# Nanobody design against a Colwelliaceae antibiotic biosynthesis monooxygenase

Target: MKSALLSIVLLLVTTYVQATPTNNKQVRESMKFGMQAVLIAAEGKGDELANFMLEASETVSKMDGCILYLVQQSLIDNSKVLVTELWDNKESHAASLTNEAVRAIIMKAKPIIIGMDHNPAKYIGGHGI

Starting nanobody, numbered sequentially along its chain: EVQLVESGGGVVQPGGSLRLSCVASRIPLAGLSIAWYRQTPGNQRDWLATIYFFGIINYADSVKGRFTVSRDNAKNTVYLQMNSLRPEDTALYYCRDYMYSYWGQGTLVTVSS

Co-folded model of the target and the binder:
Amino acid sequence: MKSALLSIVLLLVTTYVQATPTNNKQVRESMKFGMQAVLIAAEGKGDELANFMLEASETVSKMDGCILYLVQQSLIDNSKVLVTELWDNKESHAASLTNEAVRAIIMKAKPIIIGMDHNPAKYIGGHGI
Amino acid sequence: EVQLVESGGGVVQPGGSLRLSCVASRIPLAGLSIAWYRQTPGNQRDWLATIYFFGIINYADSVKGRFTVSRDNAKNTVYLQMNSLRPEDTALYYCRDYMYSYWGQGTLVTVSS
Repeated sequence: MKSALLSIVLLLVTTYVQATPTNNKQVRESMKFGMQAVLIAAEGKGDELANFMLEASETVSKMDGCILYLVQQSLIDNSKVLVTELWDNKESHAASLTNEAVRAIIMKAKPIIIGMDHNPAKYIGGHGI
Repeated sequence: EVQLVESGGGVVQPGGSLRLSCVASRIPLAGLSIAWYRQTPGNQRDWLATIYFFGIINYADSVKGRFTVSRDNAKNTVYLQMNSLRPEDTALYYCRDYMYSYWGQGTLVTVSS
């Protein structure tokens, strides 16, 4: 007869994470997020693309966290539509790109979009807002 | 906090295929534009392809026709399908989020007989 000694070691690891005391004046750590985007239209489609981006701007400008959403068209190369954005944070900007109404407008524009450049930025300051 | 993790690298013979994965965490992939790069020692990272958040895909001429990018938003994953691999495709492969500048750590692909 073999007696098996079952040693049950119950490891109750209660990781008690004590909140480390920090400065009592906790400021919400948020940094305004900027985006400078260039959408590139197919040949002869710059005006149409600009109009699609204006249509999108009507939805985007009403979204939580949108501070600024400007649509401009290059005078040098009219196929380039420039979108200048400022947001409360990256997450608000990311939500705008998953919004179904915004995506529906972008899907209409998709056949005439041949490229896009992004320049994400931290807001430093300036005039106009 | 946002992370991109590449996987699927390995050793493969010339003419073979590999599929690389880029998994995003803590942000919905549907809002991201993802680019693939590769790097050999002592060289700059070479751009290979970009998939934009709205689904347009651009390829570098050097890989057009051999490499295919796809995404699966439900799995928060972008794929790079690499076919007809050549020894010169040996490199460390990275994904990058173009919208917010997140980088992965890379996955190694070695093409040798």

All structures and binding outcomes here are computed predictions, not measurements.

## Trial 1: F53M

Variant F53M behaved in the model as a compromised binder. In CDR2, F53 had packed against target L97 and M116; methionine kept only L97. The pose shifted, and binder A30 lost its backbone hydrogen bond to target R103. A flexible chain probably braced this site less well than a ring.

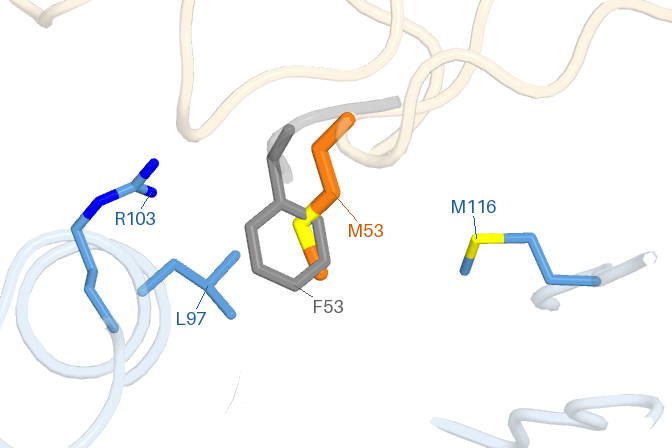
F53M near target L97, R103 and M116, with the old side chain gray, the new one orange and target residues blue. These views use one predicted model apiece and draw its polar contacts as dashes; the text follows the consensus of the predictions, so the two can differ.

## Trial 2: A30P and G31L

Given A30P and G31L in CDR1, the model expected diminished binding. Leucine packed against target L97 and T98, which glycine had only grazed, but proline gave up A30's backbone hydrogen bond to target R103. That loss may have outweighed the packing, though neither swap could be blamed individually.

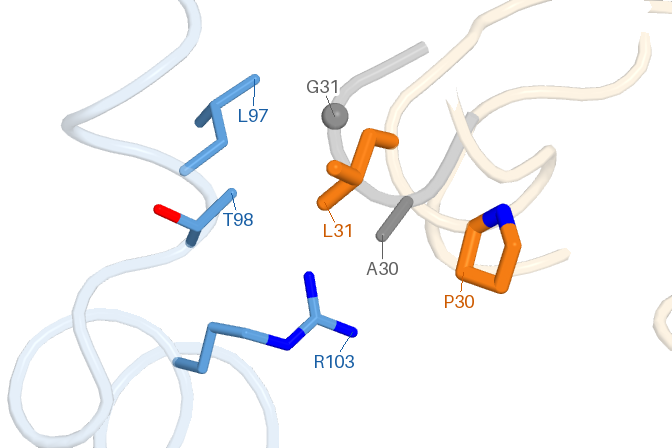
A30P and G31L with target L97, T98 and R103.

## Trial 3: Y52T

When it came to Y52T, predicted binding stayed about where it was. This CDR2 tyrosine had packed against target M116 and H118 and hydrogen-bonded to the M116 backbone; threonine made no lasting contact. Binder F53 also left M116, while F54 gained target K110, perhaps compensating. The starting design was kept.

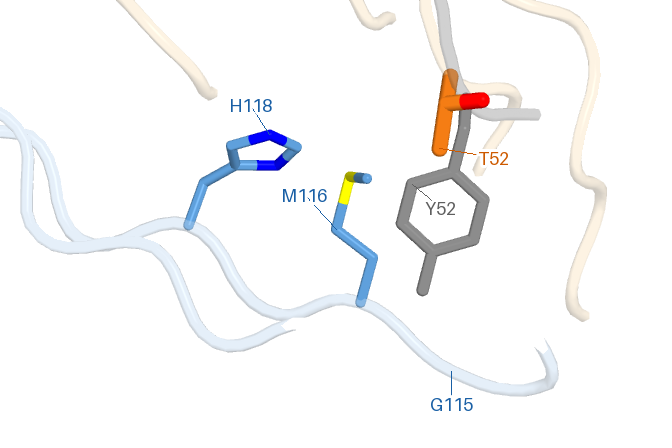
Y52T with target G115, M116 and H118.

## Trial 4: P28F

With P28F, predicted binding went down. Both proline and phenylalanine merely brushed target T98 from CDR1, so the large ring bought no packing. The contacts did not explain the decline.

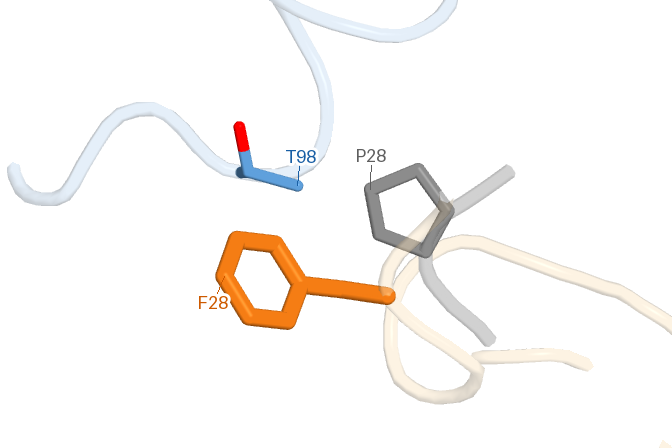
P28F beside target T98.

## Trial 5: F54W

Variant F54W was modelled as a weaker binder. F54, in CDR2, had nestled against target I106, I113 and M116. Tryptophan lost I113, and neighboring binder F53 lost M116, suggesting that the indole was too bulky for this hydrophobic patch.

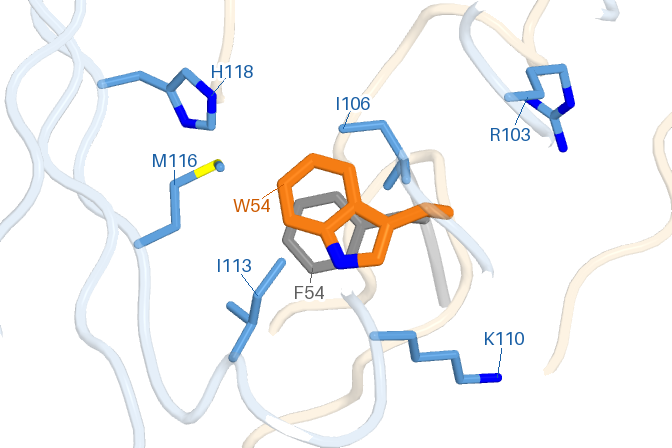
F54W with target I106, I113, M116 and surrounding residues.

## Trial 6: Y100K

Given Y100K, the model expected greatly diminished binding. This CDR3 tyrosine had packed against target F33, K90, H93 and A94, hydrogen-bonding to H93 and the A94 backbone. With lysine, the binder could not be placed reliably. A flexible cation presumably could not replace an anchor combining a ring with hydrogen bonds, especially beside target K90.

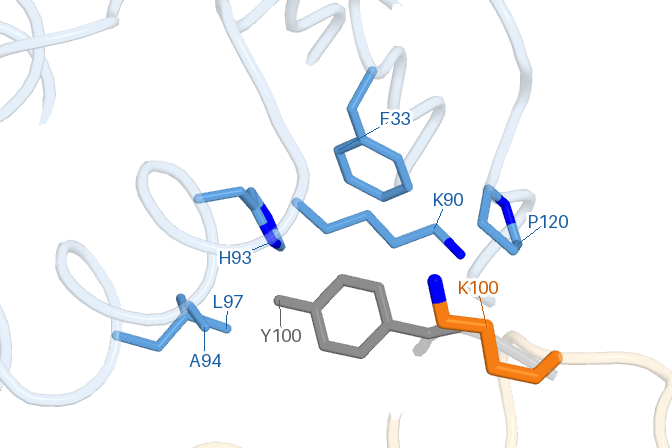
Y100K laid onto the earlier design's pose, with target F33, K90, H93, A94, L97 and P120.

## Trial 7: I56E

As for I56E, predicted binding got worse. This CDR2 position traded packing on target I113 for a salt bridge with target K110. The ion pair may not have repaid the cost of stripping water from the carboxylate.

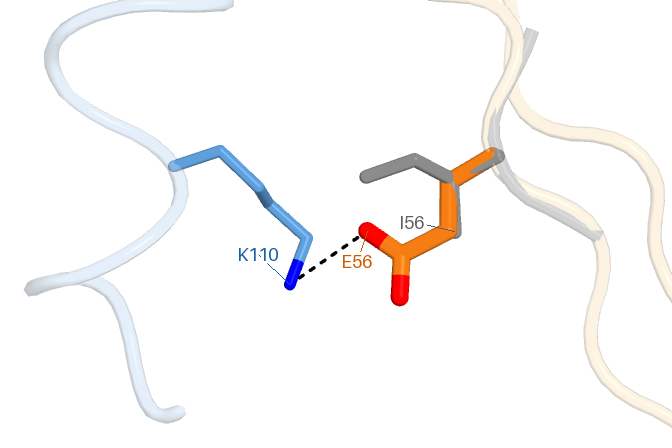
I56E with target K110, the old binder laid onto the new pose.

## Trial 8: I56H and Y102D

With I56H and Y102D together, predicted binding fell. Histidine left target I113 to pack against I114 and G115 and hydrogen-bond to the I114 backbone. In CDR3, aspartate lost Y102's glancing contact with target K90.

Binder N58 and Y98 gained hydrogen bonds to the target backbone, but binder M99 exchanged target L97 and H118 for P120, and F53 lost target M116. The new bonds apparently did not cover the lost packing, whichever swap was responsible.

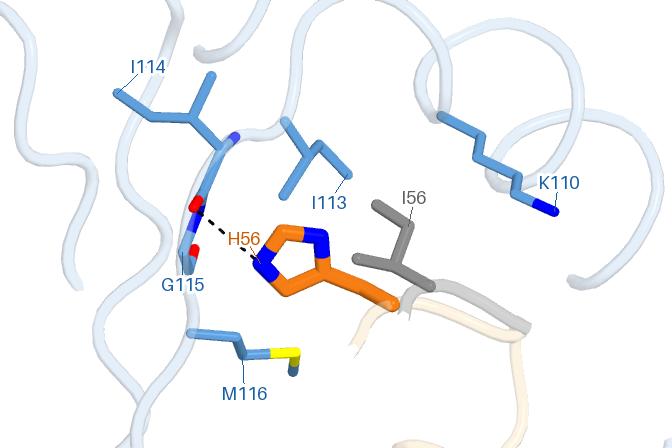
I56H with target K110, I113, I114, G115 and M116.

## Trial 9: P28D

Variant P28D behaved in the model as a greatly improved binder and became the incumbent. Aspartate packed against target T98, which proline had scarcely reached. In CDR2, Y52 gained target G115, F53 gained I106, and N58 hydrogen-bonded to the I114 backbone, although I56 left I113. With no salt bridge from the aspartate, the benefit may have come from a small polar residue letting the loops settle differently.

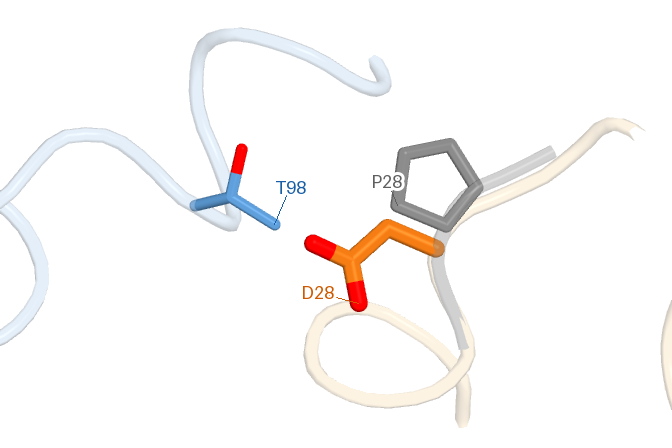
P28D beside target T98.

## Trial 10: M99I

Given M99I, the model expected weaker binding than the incumbent's. Both CDR3 side chains packed against target L97 and H118, but binder S33 lost its hydrogen bond to H118, and Y52 and Y98 lost their packing on it. Branching near the backbone possibly disturbed this cluster, outweighing new contacts with target K90, R103 and I113.

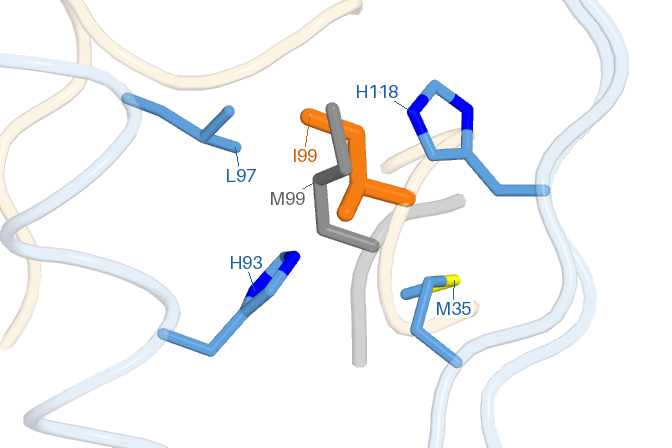
M99I with target M35, H93, L97 and H118.

## Trial 11: G31P

When it came to G31P, predicted binding got much worse. Proline packed against target L97 and T98, where glycine had hardly touched, but binder D28 lost T98 and A30 lost its backbone hydrogen bond to target R103. CDR2 contacts also rearranged. The rigid ring probably distorted CDR1.

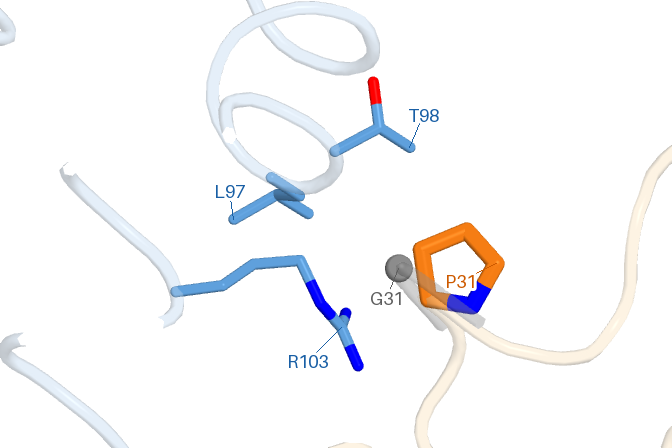
G31P with target L97, T98 and R103.

## Trial 12: Y98H

With Y98H, predicted binding essentially stayed put. Histidine packed against target H118 from CDR3 just as tyrosine had, suggesting that the smaller ring sufficed. Binder F54 added a backbone hydrogen bond to target K110 without evident benefit, and the swap was not kept.

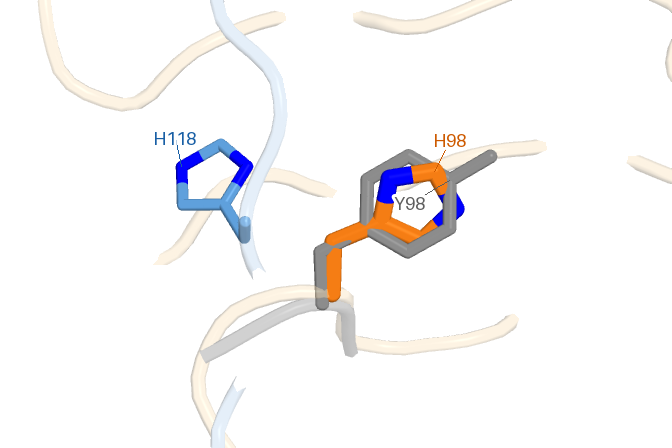
Y98H beside target H118.

## Trial 13: G31A

Variant G31A was modelled as an improved binder and joined P28D in the incumbent. Alanine turned glycine's faint contacts into packing on target A94 and L97, while binder M99 gained target M35 and H93. Unlike the leucine and proline variants, this one preserved the bond from binder A30 to target R103. A methyl group seemed to fill the gap without displacing the loop.

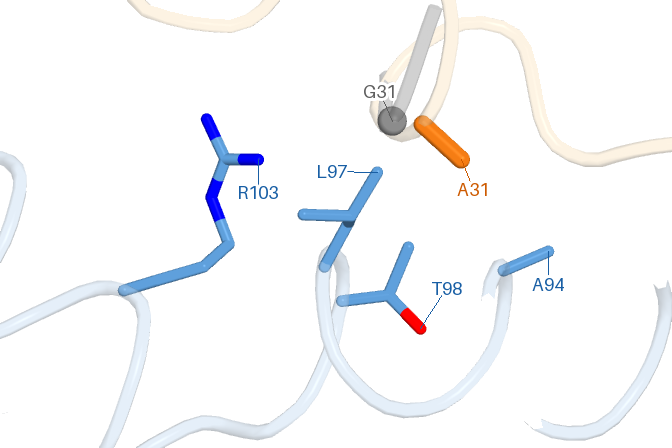
G31A with target A94, L97, T98 and R103.

## Trial 14: I56V

Given I56V, the model expected largely unaltered binding. In the incumbent, I56 lay against target K110, and valine did the same, so the extra carbon appeared dispensable. Isoleucine stayed.

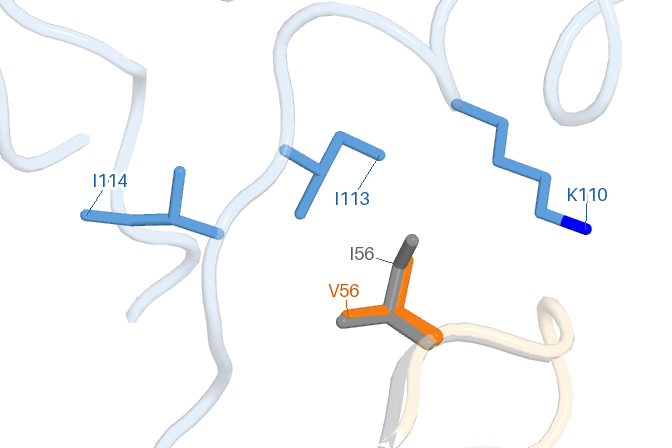
I56V with target K110, I113 and I114.

## Trial 15: I56G

As for I56G, predicted binding stayed about level. Glycine only skimmed target K110, implying that isoleucine's packing there contributed little. The incumbent again stood.

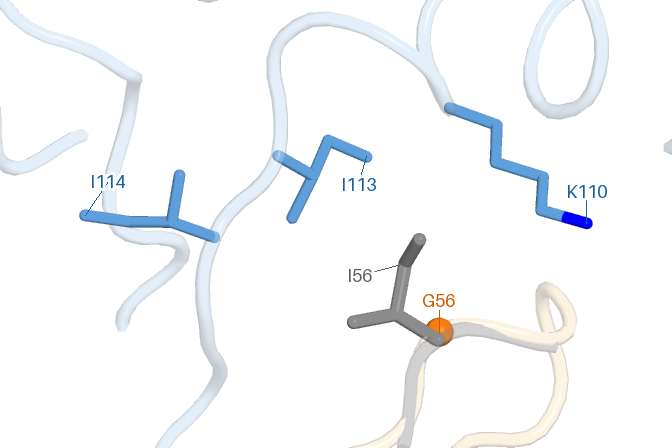
I56G with target K110, I113 and I114.

## Trial 16: I56L and Y98L

With I56L and Y98L together, predicted binding went up, and both were kept. Binder L56 packed against target I114 instead of K110, while L98 maintained the contact with target H118. Binder F54 gained target I106, although D28 lost target T98 and M99 lost M35 and H93. Better hydrophobic fit along CDR2 was a plausible cause, but neither swap was tested alone.

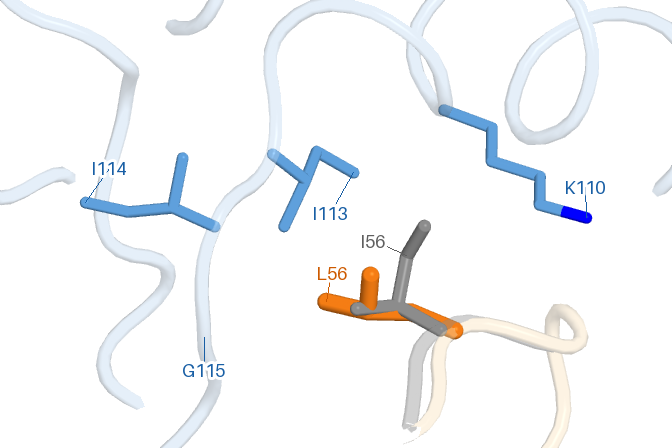
I56L with target K110, I113, I114 and G115.

## What this target wants from a binder

The best design carried P28D, G31A, I56L and Y98L. It had a confidently modelled interface and was predicted to bind far better than the start.

Final sequence: EVQLVESGGGVVQPGGSLRLSCVASRIDLAALSIAWYRQTPGNQRDWLATIYFFGLINYADSVKGRFTVSRDNAKNTVYLQMNSLRPEDTALYYCRDLMYSYWGQGTLVTVSS

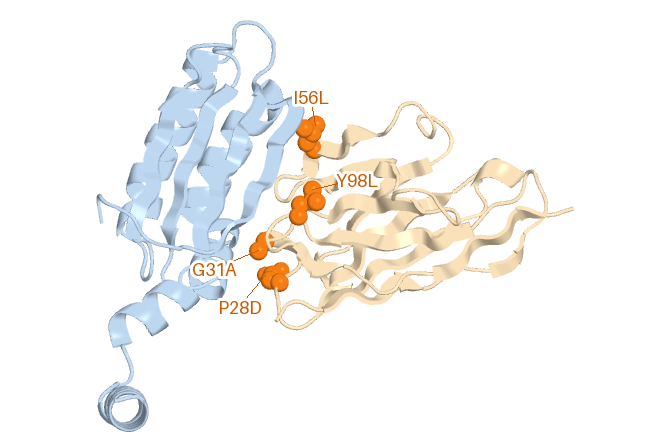
The final complex, with the target pale blue, the binder pale orange and side chains changed from the start as orange spheres.

The predictions favored tyrosine at binder position 100, packing against target F33, K90 and H93 and hydrogen-bonding to H93 and the A94 backbone. They also favored phenylalanines at 53 and 54, covering target L97, I106, I113 and M116 between helix and strand, and unbranched methionine at 99, against target L97 and H118. Lysine at 100, methionine at 53, tryptophan at 54 and isoleucine at 99 all lowered predicted binding.

In CDR1, the models preferred aspartate at 28 over proline or phenylalanine, though its target T98 contact did not persist. They favored alanine at 31, avoiding proline there, and an intact backbone hydrogen bond from A30 to target R103.

Binder positions 52, 56 and 98 were more forgiving. Leucines at 56 and 98, against target I114 and H118, were favored as a pair, while glutamate at 56 was disfavored despite its salt bridge. Overall, the predictions rewarded modest side chains that fitted around the aromatic anchors without unsettling them.